# Side-chain swaps in a minibinder against an anti-sigma factor antagonist

The target is an anti-sigma factor antagonist from a Verrucomicrobiota bacterium.

Target sequence: MQIIVKKKDPAIILSIHGHFNAGDAPEFERIFNQHLDAGERRFVLNMAELTLINSAGLCSILATAKKIKERDGNLVVCALQGEALKVFEISGFTALFSLYPTEAAALKQV

Starting binder sequence: SKLELMRRKIRGAVKFFLKYLKKFLVEDGLVEEDKVVEFANEVAEKVEKGEIEEGKKLVKDFIKKYNLEDEIEAKIAINLLLQELISIVREANQ

Computed backbone of the complex, before any changes:
Amino acid sequence: MQIIVKKKDPAIILSIHGHFNAGDAPEFERIFNQHLDAGERRFVLNMAELTLINSAGLCSILATAKKIKERDGNLVVCALQGEALKVFEISGFTALFSLYPTEAAALKQV
Amino acid sequence: SKLELMRRKIRGAVKFFLKYLKKFLVEDGLVEEDKVVEFANEVAEKVEKGEIEEGKKLVKDFIKKYNLEDEIEAKIAINLLLQELISIVREANQ
């Protein structure tokens, strides 16, 4: 997994590349914690380059979303497609998150 | 061996998911920690033996016993553990 972080004031955009599994959870969560601790509250997960995610990766996202909400922040998801979209749907994740077709659309609503 | 690798992956998955189950169930005061640990290990034992429907029943019974029907994140986290355990066993049988 590769995570690319961009800042588009007032939001932080995290782009996830490749496979997201249990081994990737600590670094994913650490990045969010760093930005939360720095006072950031508006987050976009860009999933355009996410090819595979398993139950462990989903649980890490779920826990991160809970922490962001506890800090009065917002997390939205964009560009979810292919097998990752199907996994989100089967797992019930599509009902938990605001999903946007593009990063631009997500930035307008975060 | 293939069986030992599977067992290692199952123990790893239980350890990984217990961190999150404690966050969603124990920290919020919904279930006592030792009951969450017992539950996760029981589900893992059933799934490891190939007793998938028994594992699903344990999940359903746990949700009902602790009145978790309206705890959406907790329910999703519990089912994610079950899905990961099933996936590990299915891969081992390929």
């Amino acid at each position: 997994m590769q995570i690319i972080v961009k800042k588009k004031d007032p939001a932080i955009i995290l782009s996830i590349h490749g496979h997201f599994n249990a081994g990737d959870a600590p670094e994913f969560e650490r990045i969010f914690n760093q930005h939360l601790d720095a006072g950031e509250r508006r987050f976009v997960l860009n999933m355009a380059e996410l090819t595979l995610i398993n139950s462990a990766g989903l649980c890490s996202i779920l826990a991160t979303a809970k922490k962001i909400k506890e800090r009065d922040g917002n997390l939205v998801v964009c560009a979810l497609q292919g097998e990752a979209l199907k996994v989100f749907e089967i797992s019930g994740f599509t009902a938990l998150f605001s999903l946007y077709p593009t990063e631009a659309a997500a930035l307008k609503q975060v | 061996s293939k069986l030992e690798l599977m067992r290692r992956k199952i123990r790893g998955a239980v350890k990984f998911f217990l961190k999150y189950l404690k966050k969603f169930l124990v920290e919020d005061g919904l279930v006592e920690e030792d009951k969450v640990v017992e539950f996760a290990n029981e589900v893992a034992e059933k799934v490891e033996k190939g007793e998938i429907e028994e594992g699903k029943k344990l999940v359903k019974d746990f949700i009902k016993k602790y009145n978790l029907e309206d705890e959406i994140e907790a329910k999703i986290a519990i089912n994610l553990l079950l899905q990961e355990l099933i996936s590990i066993v299915r891969e081992a049988n390929q």

Every structure and binding effect described here was predicted by computation rather than measured.

## The binder's first helix

The first design put threonine in place of the binder's Phe24, which lay against the target's Leu62, Ala63 and Lys66. It scored far below the starting design. No reliable binding arrangement emerged, perhaps because a small polar side chain could not cover this largely nonpolar patch.

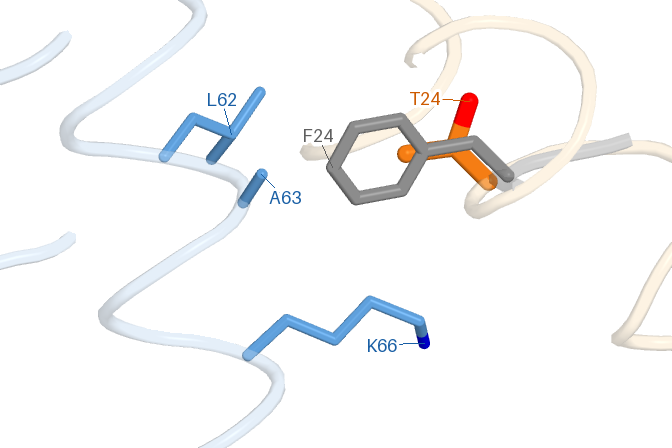
Threonine in place of Phe24 near Leu62, Ala63 and Lys66, with the old side chain gray, the new one orange and target residues blue. Only one of the repeated predictions is pictured each time, with dashes for its possible hydrogen bonds; some don't hold up in repeat predictions, and the text doesn't count them.

Glutamate was next tried in place of Tyr20, which hydrogen-bonded to the target's Glu29 and touched Cys59, Ser60 and Ala63. The predicted effect was positive, making this the best design so far. Glu20 still touched Cys59 but sat near the like charge of Glu29. The gain may have arisen elsewhere, since the binder's Lys23 formed a salt bridge with Glu29 and its Glu84 a hydrogen bond with the target's Asn54.

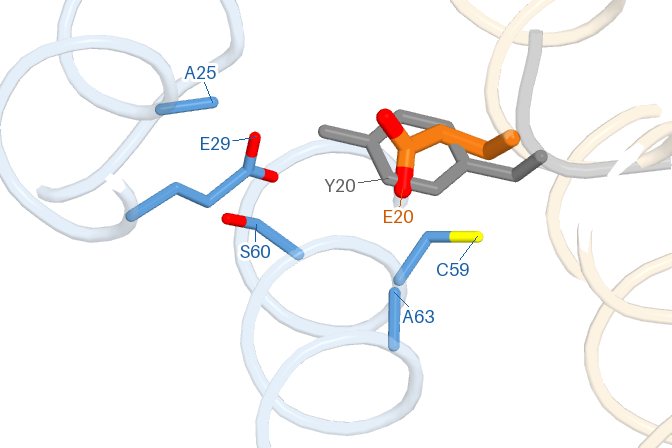
Glutamate in place of Tyr20, with the target's Glu29, Cys59, Ser60 and Ala63.

Lysine in place of that Glu20 was then paired with methionine in place of Phe16, whose ring rested on the target's Ala22, Ala25 and Ala56. Predicted binding was much weaker. Lys20 took over the salt bridge to Glu29 from the binder's Lys23, but Met16 reached only Ala56. Lost coverage of the alanines may have outweighed the favorable charge pairing.

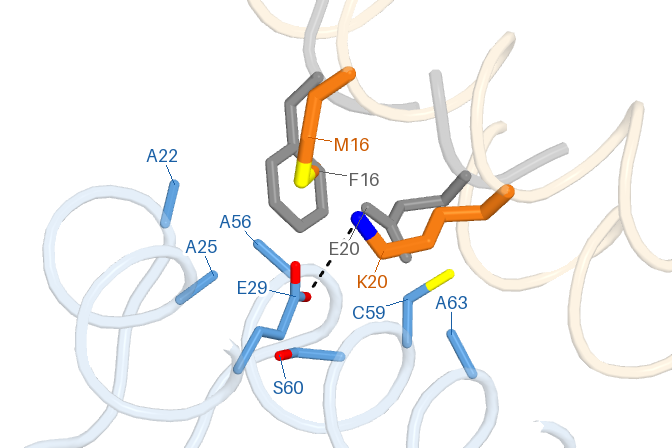
Lysine in place of Glu20 and methionine in place of Phe16, with the target's Ala22, Ala25, Glu29 and Ala56.

## The fourth helix and the aromatic side chains

On the binder's fourth helix, lysine went in place of Ile72, which grazed the target's Leu96, and glutamine in place of Glu84, the partner of Asn54. The pair was computed to be favorable, and both swaps entered the best design so far. Lys72 lay against Leu96, while Gln84 hydrogen-bonded to the target backbone at Ser55 and Ala56. An amide can both donate and accept hydrogen bonds, which may suit this site, though neither swap was tested alone.

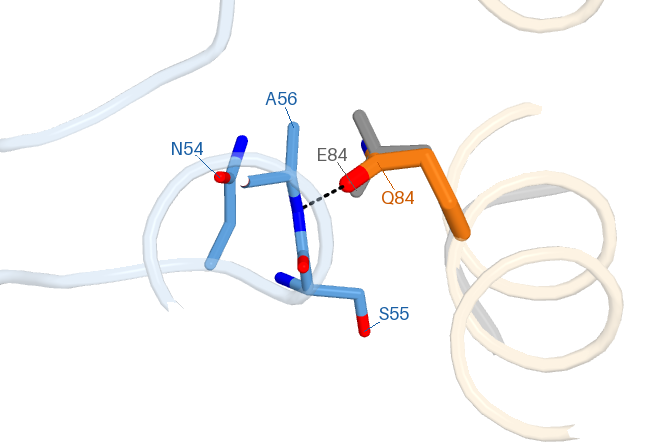
Glutamine in place of Glu84, beside the target's Asn54, Ser55 and Ala56.

The following design carried tyrosine in place of Phe24, the ring covering the target's Leu62, Ala63 and Lys66. Its predicted effect was strongly negative. The complex could not be modelled with confidence, suggesting that the site had no room or partner for an added hydroxyl.

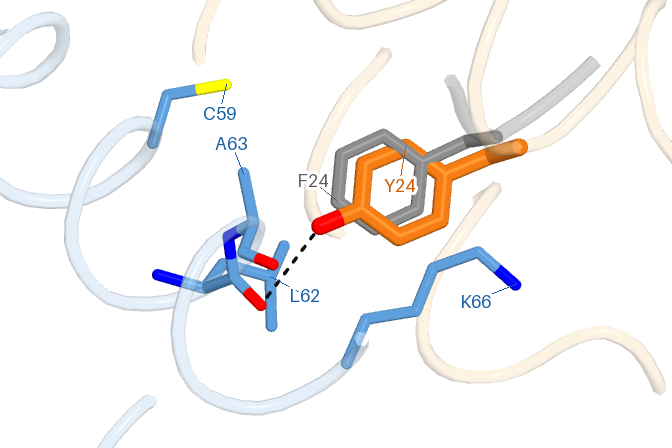
Tyrosine in place of Phe24, with the target's Cys59, Leu62, Ala63 and Lys66.

Aspartate in place of Glu73, which touched the target's Leu62, came with isoleucine in place of Leu80, which sat among the target's Ser55, Leu58, Cys59 and Phe93. This design scored far below the best design so far. The shorter Asp73 only brushed the surface, Ile80 missed Leu58, and the binder's Phe16 slipped off Ala22 and Ala25. Either the shortening or the altered branching could have disturbed the fit.

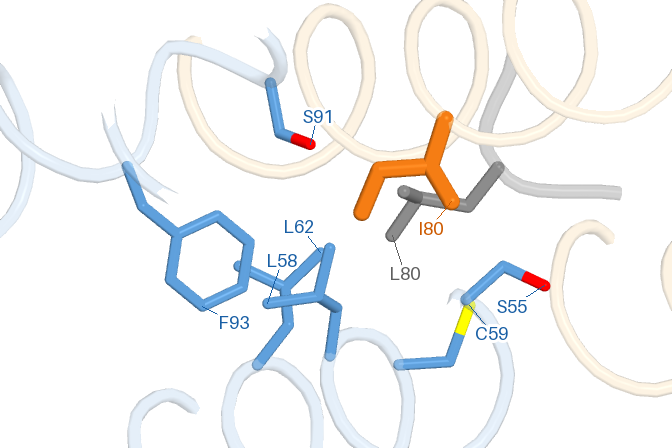
Isoleucine in place of Leu80, among the target's Ser55, Leu58, Cys59 and Phe93.

Tyrosine was then put in place of Phe17, which packed against the target's Ser55, Ala56 and Cys59. The swap was computed to be highly unfavorable. Tyr17 hydrogen-bonded to the backbone of Ser55 and Ala56, and the binder's Gln84 lost both of those bonds. The hydroxyl apparently displaced an existing partner.

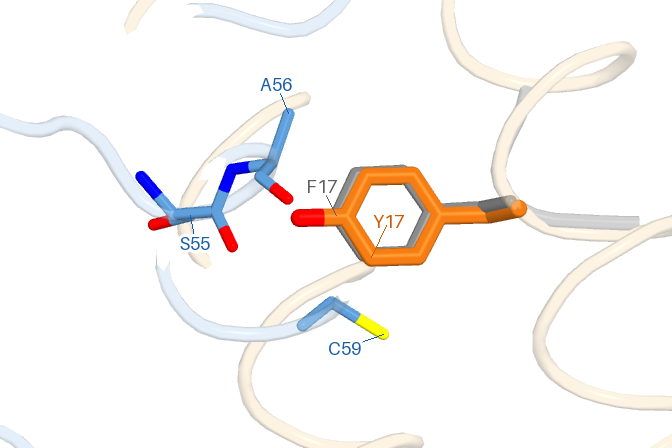
Tyrosine in place of Phe17, against the target's Ser55, Ala56 and Cys59.

## Around the target's Glu29 and Ser55

One design combined valine in place of Glu20, near the target's Glu29 and Cys59, with phenylalanine in place of Gln84, which bonded to the backbone of Ser55 and Ala56. Predicted binding became much weaker. Val20 touched the target's Cys59 and Ala63, and Phe84 lay on Ser55 and Ala56 without hydrogen bonding. The binder's Lys23 also lost its salt bridge to Glu29, so nonpolar contact seemed a poor exchange for these polar links.

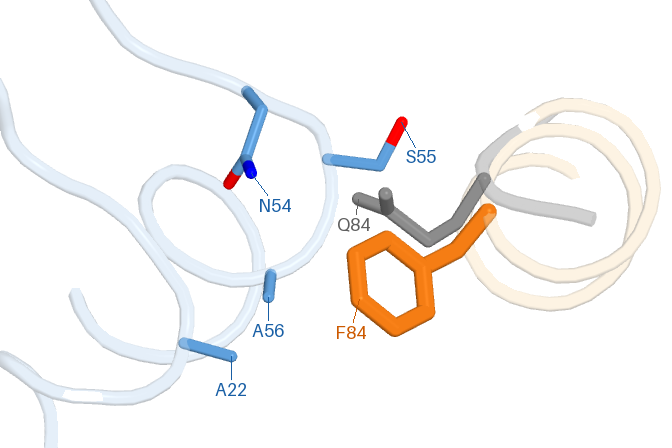
Phenylalanine in place of Gln84, with the target's Ala22, Asn54, Ser55 and Ala56.

Another had methionine in place of Phe16, over the target's three alanines, and arginine in place of Glu73, beside the target's Leu62. The predicted effect was large and negative. Met16 again kept only Ala56, Arg73 approached the positive charge of the target's Lys69, and the binder's Gln84 lost its bonds to the target backbone. Both reduced packing and repulsion may have contributed.

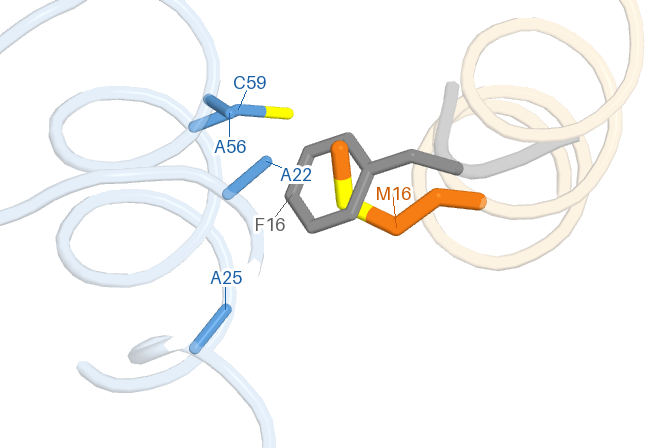
Methionine in place of Phe16, near the target's Ala22, Ala25 and Ala56.

Lysine in place of Glu20, which faced the target's Glu29, was next joined by methionine in place of Lys23, the salt-bridge partner of that same glutamate. The design scored above the best design so far and succeeded it. Lys20 paired with Glu29 and touched the target's Cys59 and Ala63, while Met23 lay along Ala63, Lys66 and Lys67. The binder's Gln84 also gained a bond to Asn54. Together, the swaps plausibly removed a repulsion and added packing while preserving a salt bridge.

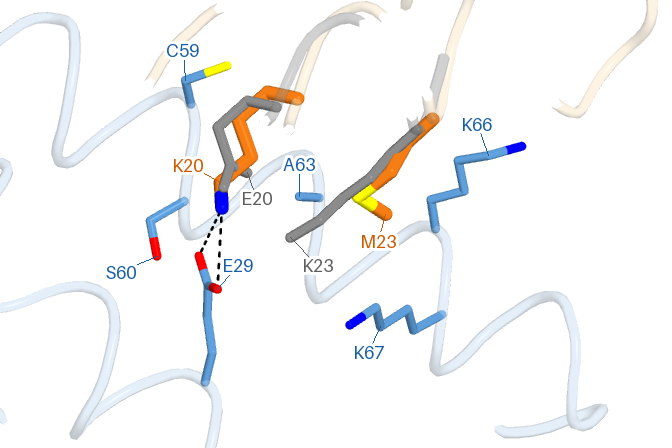
Lysine in place of Glu20 and methionine in place of Lys23, with the target's Glu29, Ala63, Lys66 and Lys67.

## The patch around the target's Ala63

With isoleucine in place of Phe24, the contact for the target's Leu62, Ala63 and Lys66, predicted binding was weaker. Ile24 reached only Leu62, and the binder's Met23 and Ile76 lost their hold on Lys66 and Leu62, respectively. Nonpolar character alone was apparently no substitute for the breadth of the ring.

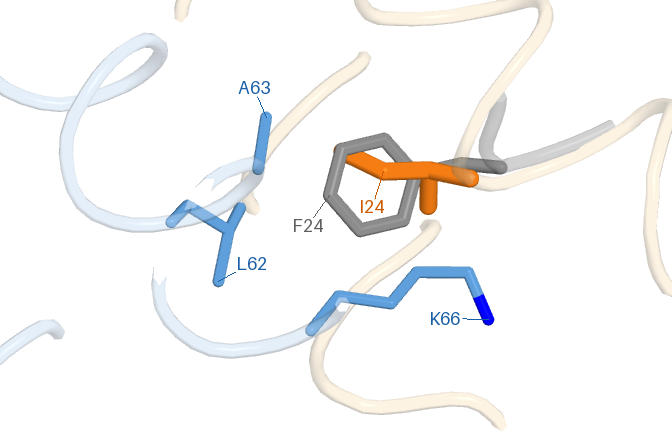
Isoleucine in place of Phe24, with the target's Leu62, Ala63 and Lys66.

Glutamine was tried in place of Met23, which ran along the target's Ala63, Lys66 and Lys67. The predicted effect was about neutral, and methionine was retained. Gln23 touched Ala63 and Lys66 and bonded to the Ala63 backbone, perhaps offsetting the loss of the Lys67 contact and of the bond from the binder's Gln84 to Asn54.

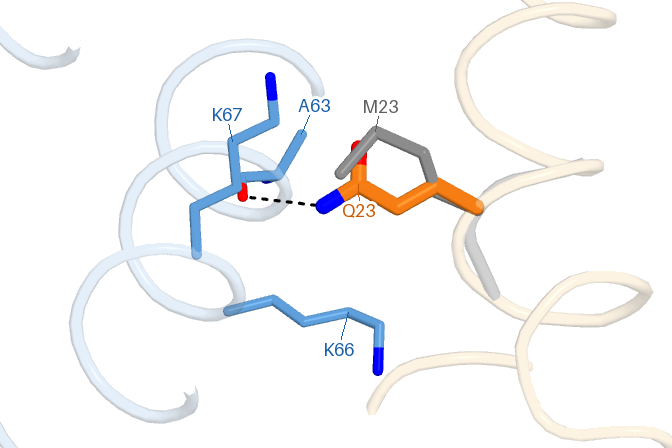
Glutamine in place of Met23, along the target's Ala63, Lys66 and Lys67.

## The target's Asn54 to Ala56 and their neighbors

Valine in place of Ala77, which skimmed the target's Cys59 and Leu62, accompanied glutamate in place of Gln84, which bonded to Asn54, Ser55 and Ala56. The combination was computed to be unfavorable. Val77 settled against Cys59, but Glu84 made only glancing contact with the target. The missing hydrogen bonds were a likely cost.

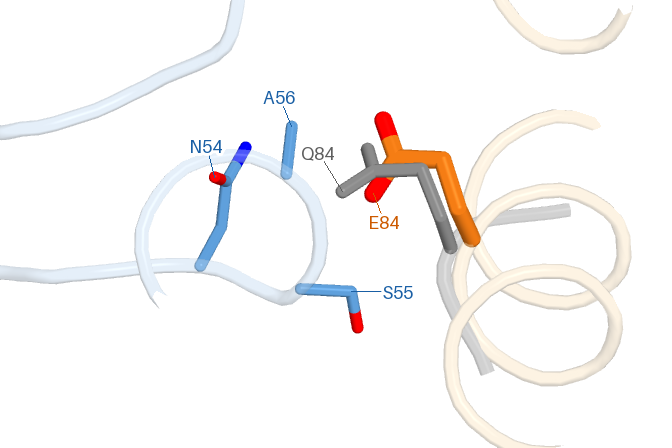
Glutamate in place of Gln84, beside the target's Asn54, Ser55 and Ala56.

The next design took threonine in place of Met23, on the target's Ala63, Lys66 and Lys67, and leucine in place of the hydrogen-bonding Gln84. It scored far below the best design so far. Thr23 offered only a bond from its backbone to Lys66, and Leu84 touched the target's Ser55 and Ala56 without bonding. The binder's Phe16 and Phe17 also lost contacts, suggesting a wider loosening.

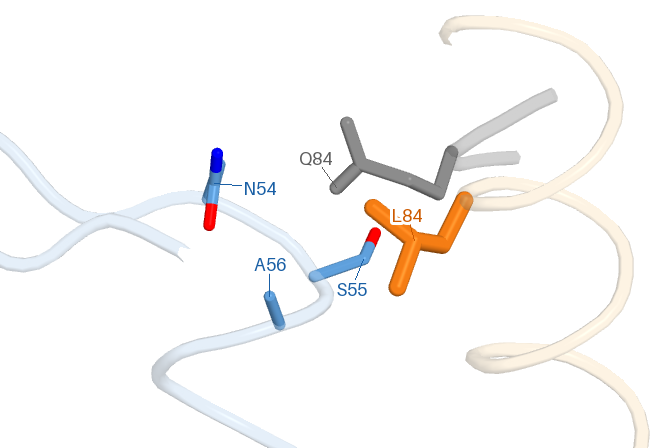
Leucine in place of Gln84, with the target's Asn54, Ser55 and Ala56.

Valine in place of Phe17, on the target's Ser55, Ala56 and Cys59, was combined with tyrosine in place of Gln84, bonded to Asn54, Ser55 and Ala56. The predicted effect was negative. Val17 made no lasting contact, whereas Tyr84 packed against the target's Ala22 and Ala56 and bonded to Ser55 through its own backbone. The new ring may have partly compensated for the one removed.

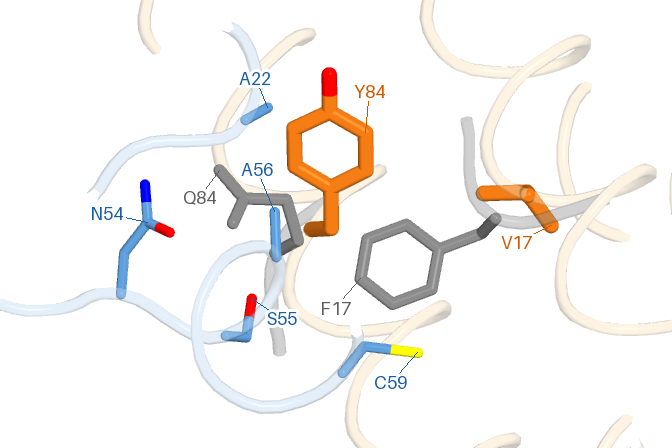
Tyrosine in place of Gln84 and valine in place of Phe17, with the target's Ala22, Ser55, Ala56 and Cys59.

Tryptophan alone was then put in place of Phe17, at the same Ser55, Ala56 and Cys59 patch of the target. Predicted binding was far weaker. Trp17 found no stable contact, and the binder's Gln84 lost its bonds to Asn54 and Ala56. The double ring was probably too bulky for the site.

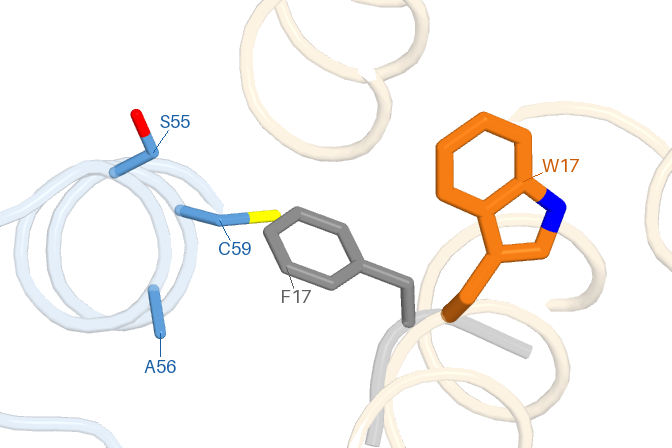
Tryptophan in place of Phe17, near the target's Ser55, Ala56 and Cys59.

Methionine in place of Phe16, over the target's Ala22, Ala25 and Ala56, was also paired with arginine in place of Lys72, by now only lightly touching the target's Leu96. The design scored below the best design so far. Arg72 rested on Leu96, but Met16 once more held only Ala56. That recurring loss pointed toward a need for the ring, although this swap was never isolated.

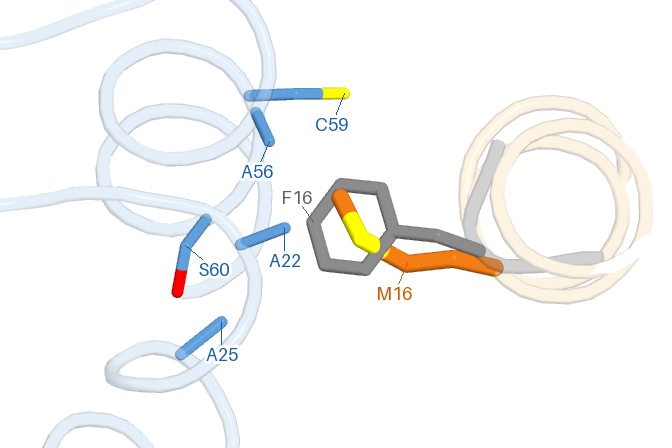
Methionine in place of Phe16, with the target's Ala22, Ala25, Ala56 and Cys59.

## What the target wants from a binder

The best design overall carried Lys20, Met23, Lys72 and Gln84. It scored far above the starting design, and its interface was predicted with confidence.

Final binder sequence: SKLELMRRKIRGAVKFFLKKLKMFLVEDGLVEEDKVVEFANEVAEKVEKGEIEEGKKLVKDFIKKYNLEDEKEAKIAINLLLQQLISIVREANQ

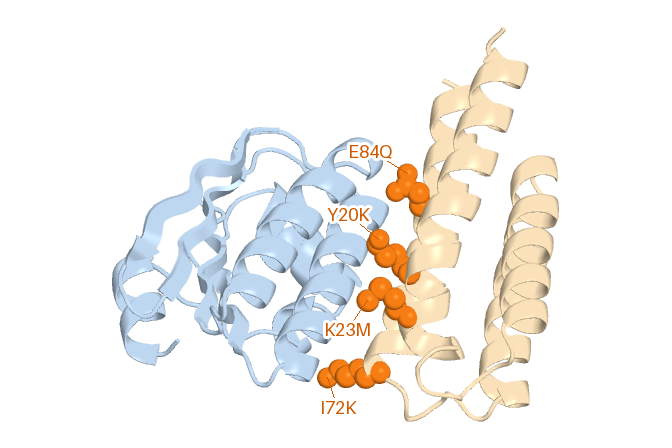
The final complex, with the target pale blue, the binder pale orange and the side chains that differ from the start shown as orange spheres.

The predictions favor phenylalanine at binder positions 16, 17 and 24, covering the target's Ala22 and Ala25, its Ser55, Ala56 and Cys59, and its Leu62, Ala63 and Lys66, respectively. On the binder's fourth helix, Ile76 and Leu80 extend the nonpolar contact to the target's Leu58, Phe93 and Leu96.

Around this core, the predictions favor a binder lysine paired with the target's Glu29, best placed at position 20 with a long, uncharged methionine or glutamine at 23. They also favor glutamine at binder position 84, bonding to the target's Asn54 and the backbone of Ser55 and Ala56. The binder's Asp28 and Glu73 supply negative charges for the target's Lys66 and Lys69.

The clearest things to avoid, by these predictions, are a smaller side chain at binder position 24, a ring hydroxyl at 17 or 24, and extra bulk at 17. Evidence from paired swaps also argues, less directly, against methionine at 16, isoleucine at 80, a shorter or positive residue at 73, and giving up the amide at 84.